# Editing a minibinder against an imelysin-like protein

The target, an imelysin-like domain-containing protein from Alphaproteobacteria: MMRYELLSLAAPLAAGQGAMAEQAPECPQVEAACILSDAWSAALVLPPEKLTRVKPLFLEIAALSGQSGLLQAWQAKLGPGEPWPRPAYRDFGWEKAEPVLRAEGVEGLISKARHKQAPLDFARGDALLAAGKYLADTDEEGAARLNEALLDLAATASDFEGPDLAHAASELAMYRCDLATFDRARSRTHAPNSLRFAIWRARITGDVLALRSRIRDEADDTDTRHVRQVLGGYRAILELDYCS

The starting design, a helical minibinder of 75 residues: MSESDEEYREEMRSLYDKALAVAEKKGIEGILQESEYDPDDPEEEAQYYEKMVQRFMNYFGLDDDDELEDYLEEN

Co-folded model of the target and the binder:
């Protein structure tokens, strides 16, 4: 592939370091060309018949990198993608939180969540998360209070709900740019060391080089789902709205 | 009840059933259940299925619909 190899060779200092010739493993920048080269190398571990499953995500990375000529060349090489049906998810957390928040404030919302009172029964985590996001820019104290409430609930909930509530607490902490709360909440989730949490942590810290290194460690796996997660990481490097 | 609401309910039930089948094979069907909840409104039932599928995704570290779809087909 001329485009990929030219991108790697267009960073000759990295190519001269003796790692993998098709990849510049110490491309010292996190500029778009380095990220695109990493993404291409990660996708190449898939056999050709599976490349269509990652094509849309890869094309997003190419577009975000601003490499229009490479994008056109890569579209021609990847062949037709096969679309998969996608669920029409509805984010109902705010729908459930808003009436309670308006009528009873933050403490009323927490009380209903604690007691699993309608409308906050099965969706109490989603409701507190949505309310916390709503308040994050205008009432930081209220958002922080909701974040701690999610952690308190996680500590007393069932073995399956608890880690899910911790996941919501991690997401709220990431939105609030609160690293300490994020790490506490993440440690209580089902998958505290997942790439998703590495991405969210990098959003808080701004440490893009650490994230890039973490993504490259994941790229040793040839499972299609795992390759999609790795590509999602490279997309995130290019598109996240970092706290710093 | 609109046609798009009925599509939402059918999609969430279908996705829930697929996730439940995988969870049962792995011995963790409890991730998709809330034993004290019994929705009697069709819209709330669909939201419950969506929430349970989200818990499934969080359990397996699935970040989006494409990852979920691949996981369900492979398991």
């Amino acid at each position: 592939m001329m485009r990929y190899e030219l991108l790697s060779l267009a960073a000759p200092l990295a190519a001269g370091q003796g790692a993998m010739a098709e990849q510049a493993p110490e491309c010292p920048q996190v500029e778009a060309a380095c990220i695109l080269s990493d993404a291409w190398s990660a996708a190449l571990v898939l056999p050709p018949e599976k490349l269509t499953r990652v094509k849309p995500l890869f094309l997003e990375i190419a577009a975000l990198s601003g490499q229009s000529g490479l994008l056109q060349a890569w579209q021609a090489k990847l062949g037709p993608g096969e679309p998969w049906p996608r669920p029409a998810y509805r984010d109902f957390g705010w729908e459930k939180a808003e009436p309670v928040l308006r009528a009873e404030g933050v403490e009323g919302l927490i009380s209903k969540a604690r007691h699993k009172q309608a409308p906050l029964d099965f969706a109490r985590g989603d409701a507190l998360l949505a309310a916390g996001k709503y308040l994050a820019d205008t009432d930081e104290e209220g958002a922080a209070r909701l974040n701690e409430a999610l952690l308190d609930l996680a500590a007393t909930a069932s073995d399956f709900e608890g880690p899910d509530l911790a996941h919501a607490a991690s997401e709220l902490a990431m939105y609030r740019c609160d690293l300490a709360t994020f790490d506490r909440a993440r440690s209580r989730t089902h998958a505290p060391n997942s790439l998703r949490f590495a991405i969210w942590r990098a959003r808080i810290t701004g440490d893009v080089l650490a994230l890039r290194s973490r993504i490259r460690d994941e790229a040793d796996d040839t499972d299609t789902r795992h390759v999609r997660q790795v590509l999602g990481g490279y997309r995130a490097i290019l598109e996240l709205d970092y706290c710093s | 009840m609109s046609e798009s609401d009925e599509e939402y309910r059918e999609e969430m039930r279908s996705l829930y059933d697929k996730a439940l089948a995988v969870a049962e094979k792995k011995g963790i069907e409890g991730i998709l259940q809330e034993s004290e909840y019994d929705p009697d409104d069709p819209e709330e039932e669909a939201q419950y299925y969506e929430k349970m599928v989200q818990r499934f995704m969080n359990y397996f570290g699935l970040d989006d619909d494409d990852e979920l779809e691949d996981y369900l087909e492979e398991n």

The site on the target ran from a loop bearing Pro87, Tyr89 and Arg90, past Phe92 and Phe122, to an acidic patch where Asp126, Glu161 and Asp164 lay near Phe160 and His167. Beyond was a basic flank with Arg53, Arg196, Arg225 and Arg228. All structures and changes in binding here were computed, not measured. Each trial edited the best design so far, called the parent sequence.

## The Arg90 loop and the surface around Arg196

Trial 1 changed glutamate 50 to isoleucine and valine 53 to methionine, and the predicted effect was neutral. Ile50 kept contact with the target's Phe92 but gave up Tyr89 and a hydrogen bond to the Arg90 backbone. Binder position 53, which had only grazed Tyr89, found no lasting partner as methionine. The parent sequence stood.

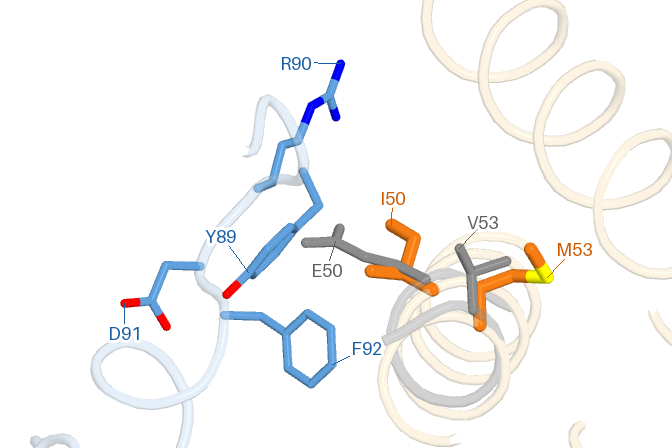
Glutamate 50 to isoleucine and valine 53 to methionine near target Tyr89, Arg90 and Phe92, with old side chains gray, new ones orange and target residues blue. Dashes in these pictures mark polar contacts in a single prediction; the text counts only contacts that most of the models share.

Trial 2, glutamate 43 to lysine with aspartate 63 to methionine, outperformed the parent sequence in silico. Position 43, in the third helix, traded a salt bridge with the target's Arg90 for one with Glu95. In the following loop, Met63 lost the aspartate's salt bridge to target Arg196 but kept the backbone hydrogen bond and spread across Leu195, Ile199 and Gln229. A flexible nonpolar side chain plausibly suited that partly hydrophobic surface, though either edit could have supplied the gain. Both were carried forward.

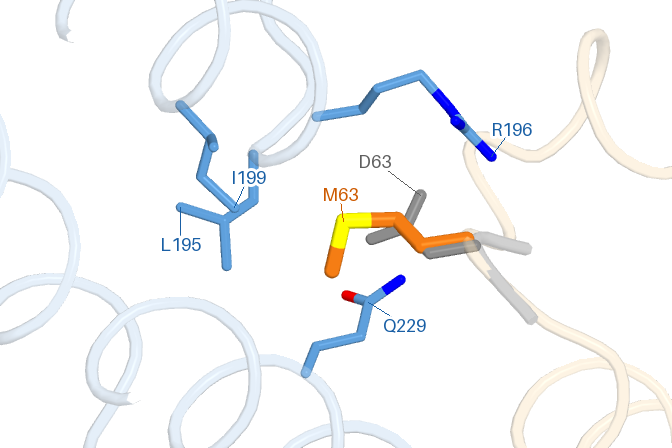
Aspartate 63 to methionine, among target Leu195, Arg196, Ile199 and Gln229.

In trial 3, tyrosine 48 to phenylalanine and aspartate 65 to glutamate were predicted to be tolerated, without gain, and were not kept. Either ring at 48 rested against the target's Phe122, suggesting that the hydroxyl was dispensable. Neither acid at 65 engaged the target consistently in this background.

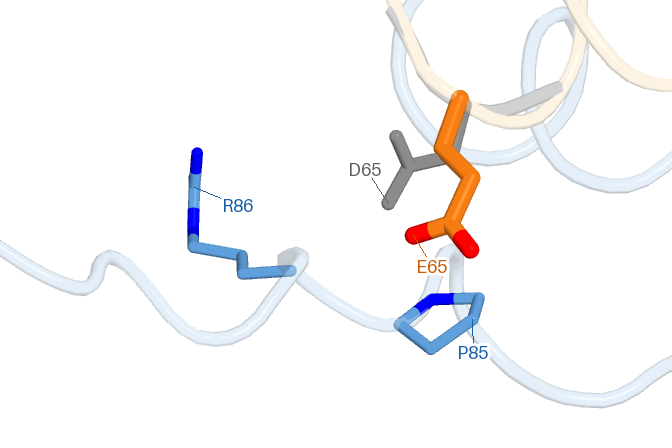
Aspartate 65 to glutamate, with target Pro85 and Arg86.

Trial 4 changed glutamate 50 to glutamine and aspartate 65 to phenylalanine, a pair expected to enhance affinity. Gln50 stayed against the target's Tyr89 and Phe92 and restored the hydrogen bond to the Arg90 backbone, which had lapsed in trial 2. Phe65 lay against target Pro87 and Tyr89, whose rings probably suited a nonpolar neighbour better than an acid. Both edits joined the parent sequence.

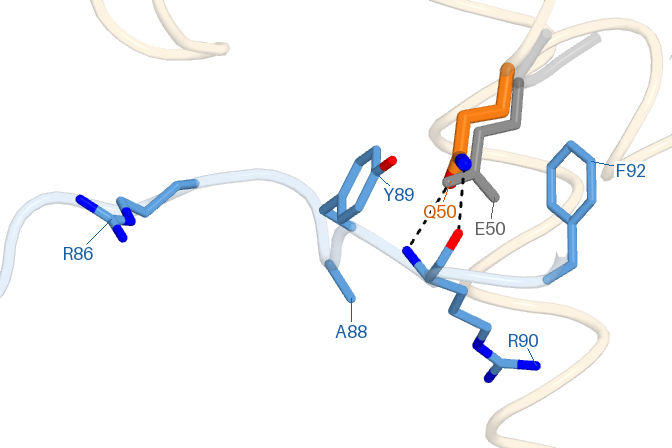
Glutamate 50 to glutamine, beside target Tyr89, Arg90 and Phe92.

## Around Asp164 and His167

Trial 5 combined asparagine 58 to tyrosine with phenylalanine 65 to valine, and the predicted effect was strongly negative. Asn58, in the third helix, had hydrogen-bonded to the target's Asp164 and His167; tyrosine leaned on the histidine but made neither bond. Val65 still reached target Pro87 and Tyr89, though with a smaller side chain. Either change could have contributed, and both were dropped.

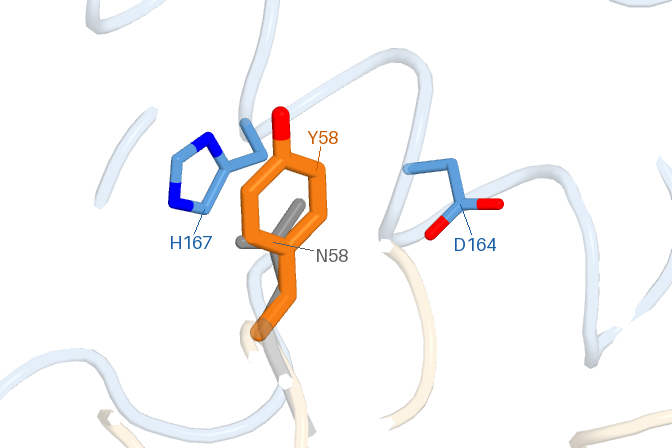
Asparagine 58 to tyrosine, beside target Asp164 and His167.

Trial 6, isoleucine 31 to tryptophan with asparagine 58 to threonine, underperformed in silico and was set aside. Trp31, in the second helix, kept the target's Phe160 and added Asp159. Thr58 touched target His167 without hydrogen-bonding to it or to Asp164, suggesting that being small and polar was not enough here.

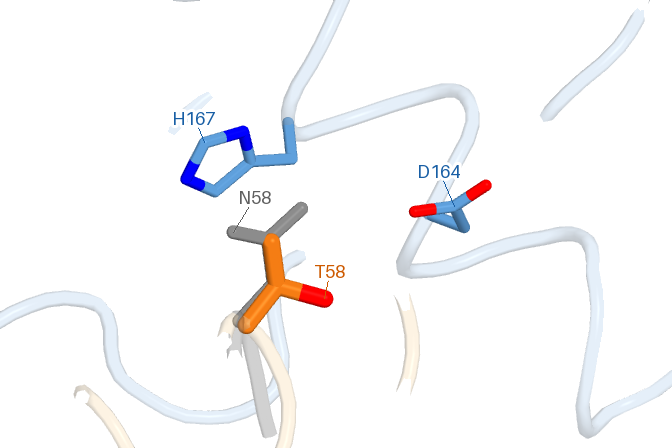
Asparagine 58 to threonine, beside target Asp164 and His167.

## The basic flank and its neighbours

In trial 7, tyrosine 8 to tryptophan and glycine 61 to tyrosine were expected to reduce affinity. Both enlarged side chains added contacts, Trp8 with the target's Phe92 and Tyr61 with Ala191. However, the binder's Gln47 lost target Lys96 and Phe122, and its Gln50 lost Phe92. The added bulk may have disturbed the seating of the third helix. Neither edit was kept.

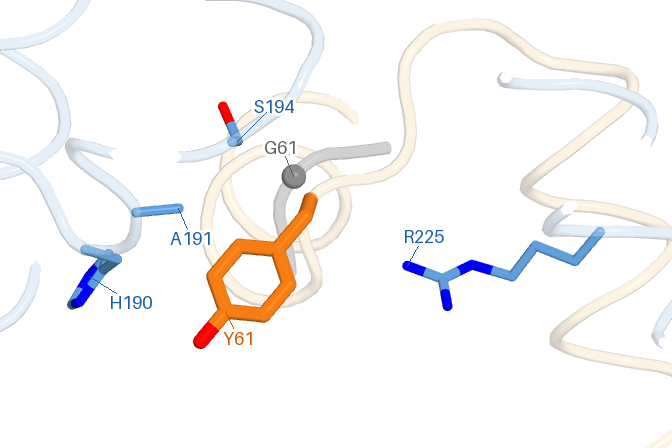
Glycine 61 to tyrosine, near target His190, Ala191 and Ser194.

Trial 8 changed leucine 62 to tyrosine and glutamate 73 to arginine, which was predicted to be damaging. Tyr62 settled against the target's Arg225, which leucine had only brushed, and its backbone bonded to Arg196. Arg73 reached target Trp84 but replaced a salt bridge to Arg53 with two neighbouring positive charges. That repulsion was a plausible cause, and the pair was discarded.

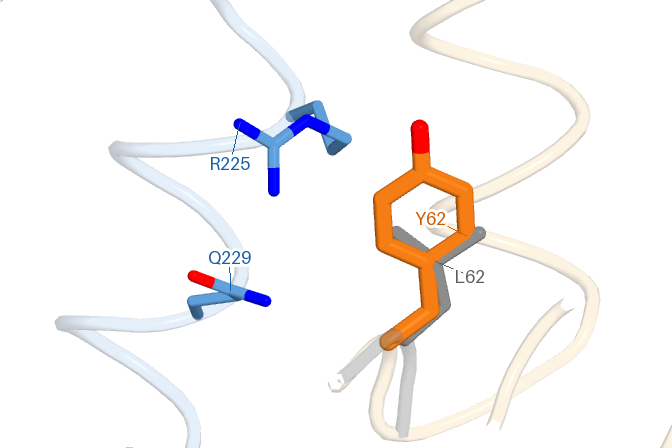
Leucine 62 to tyrosine, near target Arg225 and Gln229.

Trial 9 made four edits: glycine 30 to leucine, tyrosine 37 to valine, asparagine 58 to threonine and aspartate 70 to tyrosine. The design underperformed badly in silico. Leu30 met the target's Phe160 more fully, but Val37 lost Asp121 and Thr58 again lacked the asparagine's hydrogen bonds. Tyr70 lay along target Arg53 and Arg228 and bonded to the Arg53 backbone, at the cost of the salt bridges to those arginines. Several polar losses may have added up, and the parent sequence stayed.

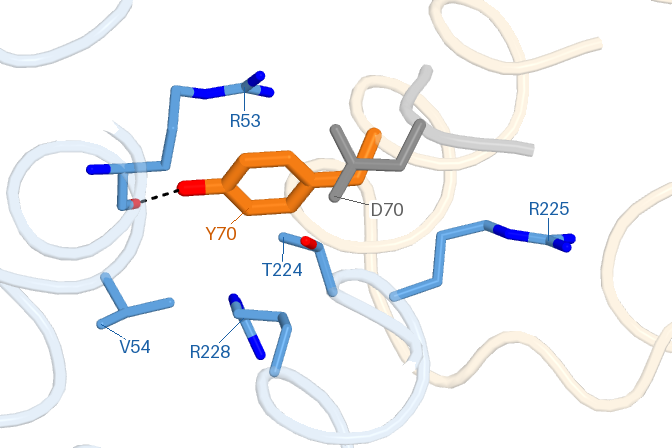
Aspartate 70 to tyrosine, among target Arg53, Arg225 and Arg228.

For trial 10, asparagine 58 to glutamine with glutamate 67 to aspartate, the predicted effect was sharply negative. Gln58 retained the hydrogen bond to the target's His167 but not to Asp164, as though the extra methylene had misplaced the amide. Asp67 left target Arg228, still bonded to Gln229 and gained a salt bridge with Arg225, making it the less obvious culprit. Both edits were dropped.

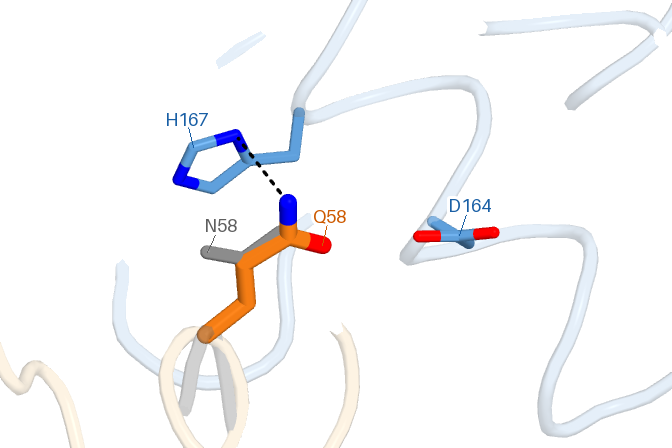
Asparagine 58 to glutamine, beside target Asp164 and His167.

## The first helix and the Phe122 and Phe160 surfaces

Trial 11 changed glutamate 11 to tyrosine, isoleucine 31 to leucine, serine 35 to glycine and glutamate 36 to lysine. Together they were predicted to be advantageous. Tyr11 covered the target's Arg86 as well as Pro87, while Leu31 stayed on Phe160. In the binder's loop, Gly35 now grazed target Asp121 and Phe122, and the Lys36 backbone bonded to Asp121. Nearby, the binder's Glu34 left both a salt bridge with Lys116 and an unfavorable approach to Glu161 for target Ser158 and Phe160. Glycine may have let the loop resettle, but no edit was isolated. All four were carried forward.

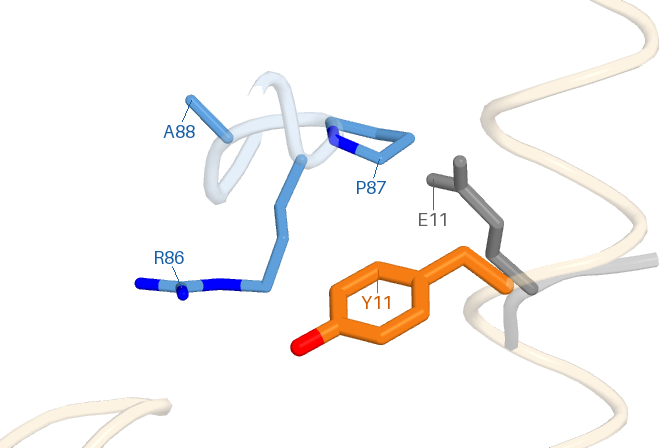
Glutamate 11 to tyrosine, beside target Arg86, Pro87 and Ala88.

Trial 12, aspartate 5 to proline with asparagine 58 to phenylalanine, was expected to reduce affinity and was not kept. Pro5 forfeited the first helix's salt bridge to the target's Arg90. Phe58 touched target His167 but had no polar group to offer it or Asp164. Each edit thus removed a polar contact that may have mattered.

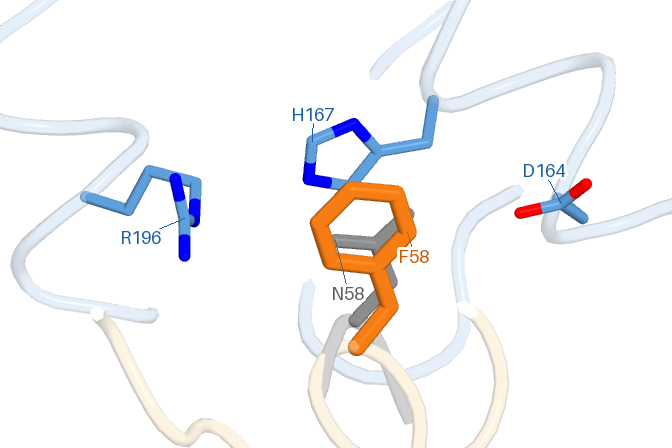
Asparagine 58 to phenylalanine, near target Asp164, His167 and Arg196.

Trial 13 returned tyrosine 11 to glutamate and changed tyrosine 71 to phenylalanine, leaving predicted affinity essentially unchanged. Glu11 exchanged the ring's contacts for a hydrogen bond to the backbone of target Ala88, and Phe71 lay against Arg225 as tyrosine had. Tyr11 therefore seemed inessential to the earlier gain, although it remained in the unchanged parent sequence.

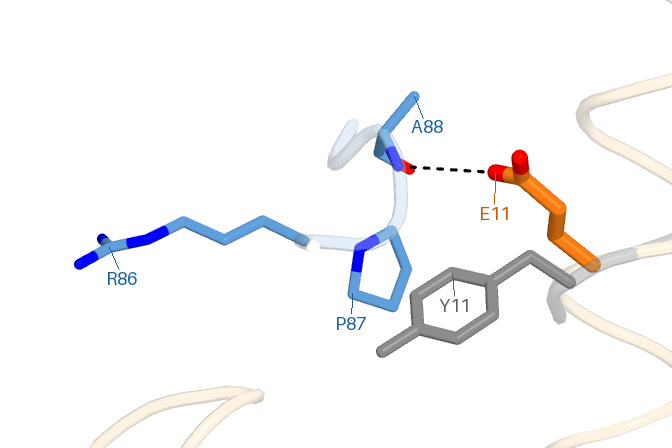
Tyrosine 11 to glutamate, beside target Arg86, Pro87 and Ala88.

In trial 14, tyrosine 48 to isoleucine and tyrosine 71 to aspartate were predicted to be severely damaging. Ile48 still met the target's Phe122, but Asp71 scarcely reached Arg225 despite its complementary charge. The binder shifted as a whole, its Ile28 and Glu34 leaving target Phe160 and its Lys36 leaving Asp121. Since phenylalanine had been tolerated at both positions, one or both rings probably helped seat the binder. The edits were discarded.

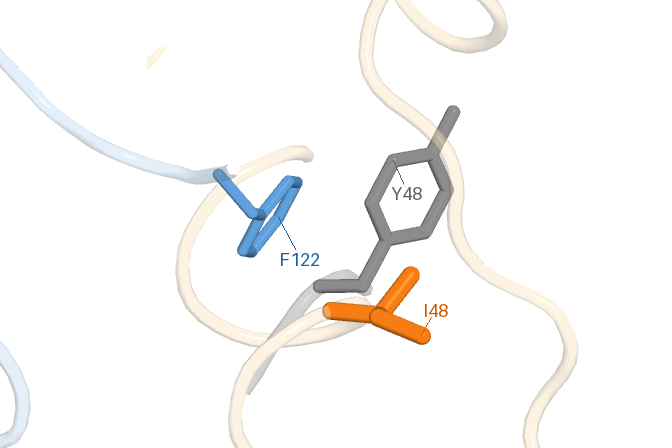
Tyrosine 48 to isoleucine, beside target Phe122.

Trial 15 changed glutamine 47 to methionine and leucine 62 to glycine, and the predicted effect was negative. Met47 preserved contact with the target's Phe92 and Phe122 but lost the hydrogen bonds to Glu95 and Lys96. Gly62 gained a backbone bond to target Arg196, while its neighbours Gly61 and Met63 lost theirs to Gln229 and Arg196. The missing amide or a looser loop could explain the result, and neither edit was retained.

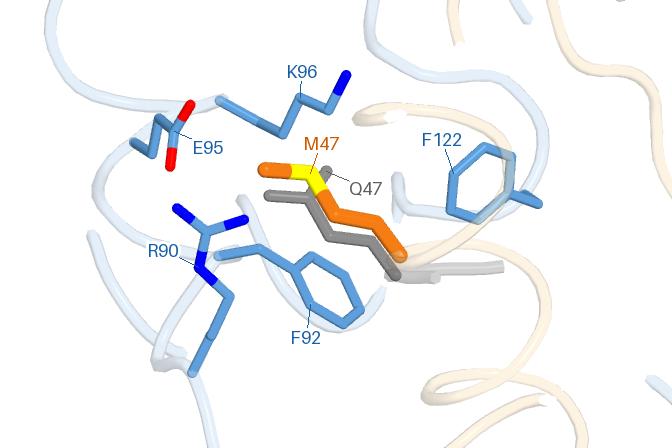
Glutamine 47 to methionine, among target Phe92, Glu95, Lys96 and Phe122.

## The fourth helix at Arg225 and Gln229

Trial 16, lysine 36 to glutamate with glutamate 67 to serine, performed about as well as the parent sequence in silico and did not replace it. Glu36 kept the backbone bond to the target's Asp121 even with the two acids close together. Ser67 still touched target Gln229 but lost its hydrogen bond there and the contact with Arg228, apparently at little cost.

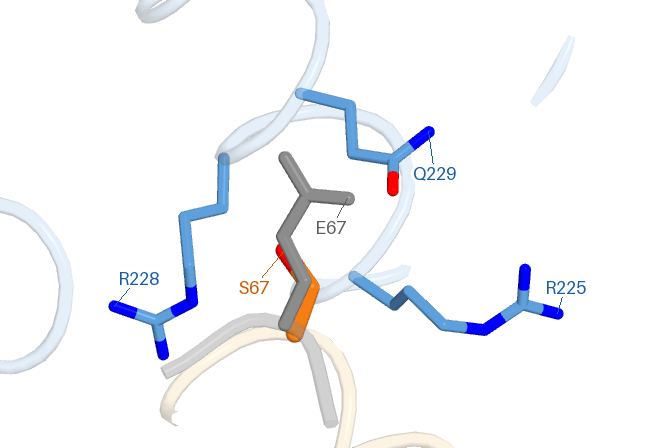
Glutamate 67 to serine, near target Arg225, Arg228 and Gln229.

Trial 17 changed glutamate 67 to aspartate and tyrosine 71 to phenylalanine, with a neutral predicted effect. Asp67 again bonded to the target's Gln229 and paired with Arg225, against which Phe71 also rested. Neither edit was adopted, but this tolerance of aspartate pointed to Gln58 as the likelier source of the loss in trial 10.

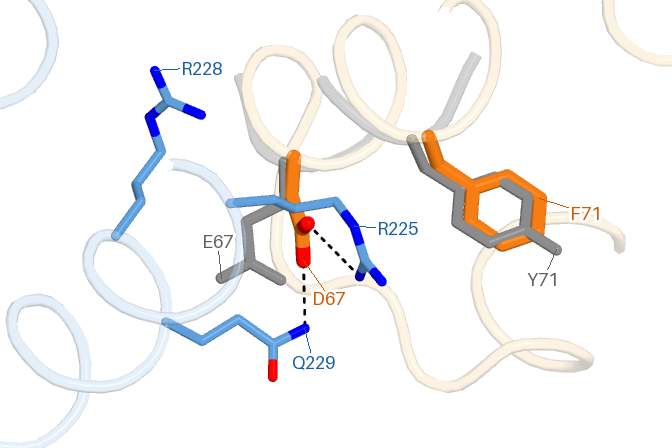
Glutamate 67 to aspartate and tyrosine 71 to phenylalanine, near target Arg225, Arg228 and Gln229.

## What the target wants from a binder

The best design came from trial 11 and also carried the edits of trials 2 and 4: MSESDEEYREYMRSLYDKALAVAEKKGIEGLLQEGKYDPDDPKEEAQYYQKMVQRFMNYFGLMDFDELEDYLEEN

It far outperformed the starting design in silico, and its interface was modelled with confidence.

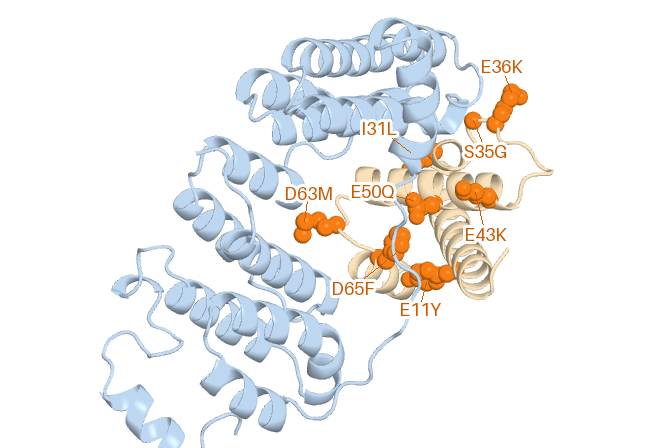
The final complex, with the target pale blue, the binder pale orange and side chains that differ from the start as orange spheres.

The predictions favored a third helix with precisely placed polar groups, above all asparagine at binder position 58. Every replacement lost the hydrogen bond to target Asp164, and every design carrying one fared worse, although other edits always came along. The binder's Lys51 and Arg55, never edited, paired with the same acidic patch. Glutamine at 47 and 50 and lysine at 43 supplied polar contacts along the target's Arg90 to Lys96 stretch.

Around that core, the favored designs put methionine at 63 against target Leu195 and Ile199, phenylalanine at 65 against Tyr89, and aliphatic side chains at 28 and 31 against Phe160. They kept a ring, tyrosine or phenylalanine, at 48 for target Phe122 and at 71 for Arg225, and acids at 66, 70 and 73 for the target's arginines. Binder positions 11, 36 and 67 appeared more forgiving.

The predictions disfavored designs that replaced Asn58, removed the rings at 48 and 71 together, or neutralized or reversed the acids facing target Arg53. Designs edited at the binder's Gly61 or Leu62 also fell behind. Extra contact from a larger side chain did not rescue designs that gave up these polar interactions.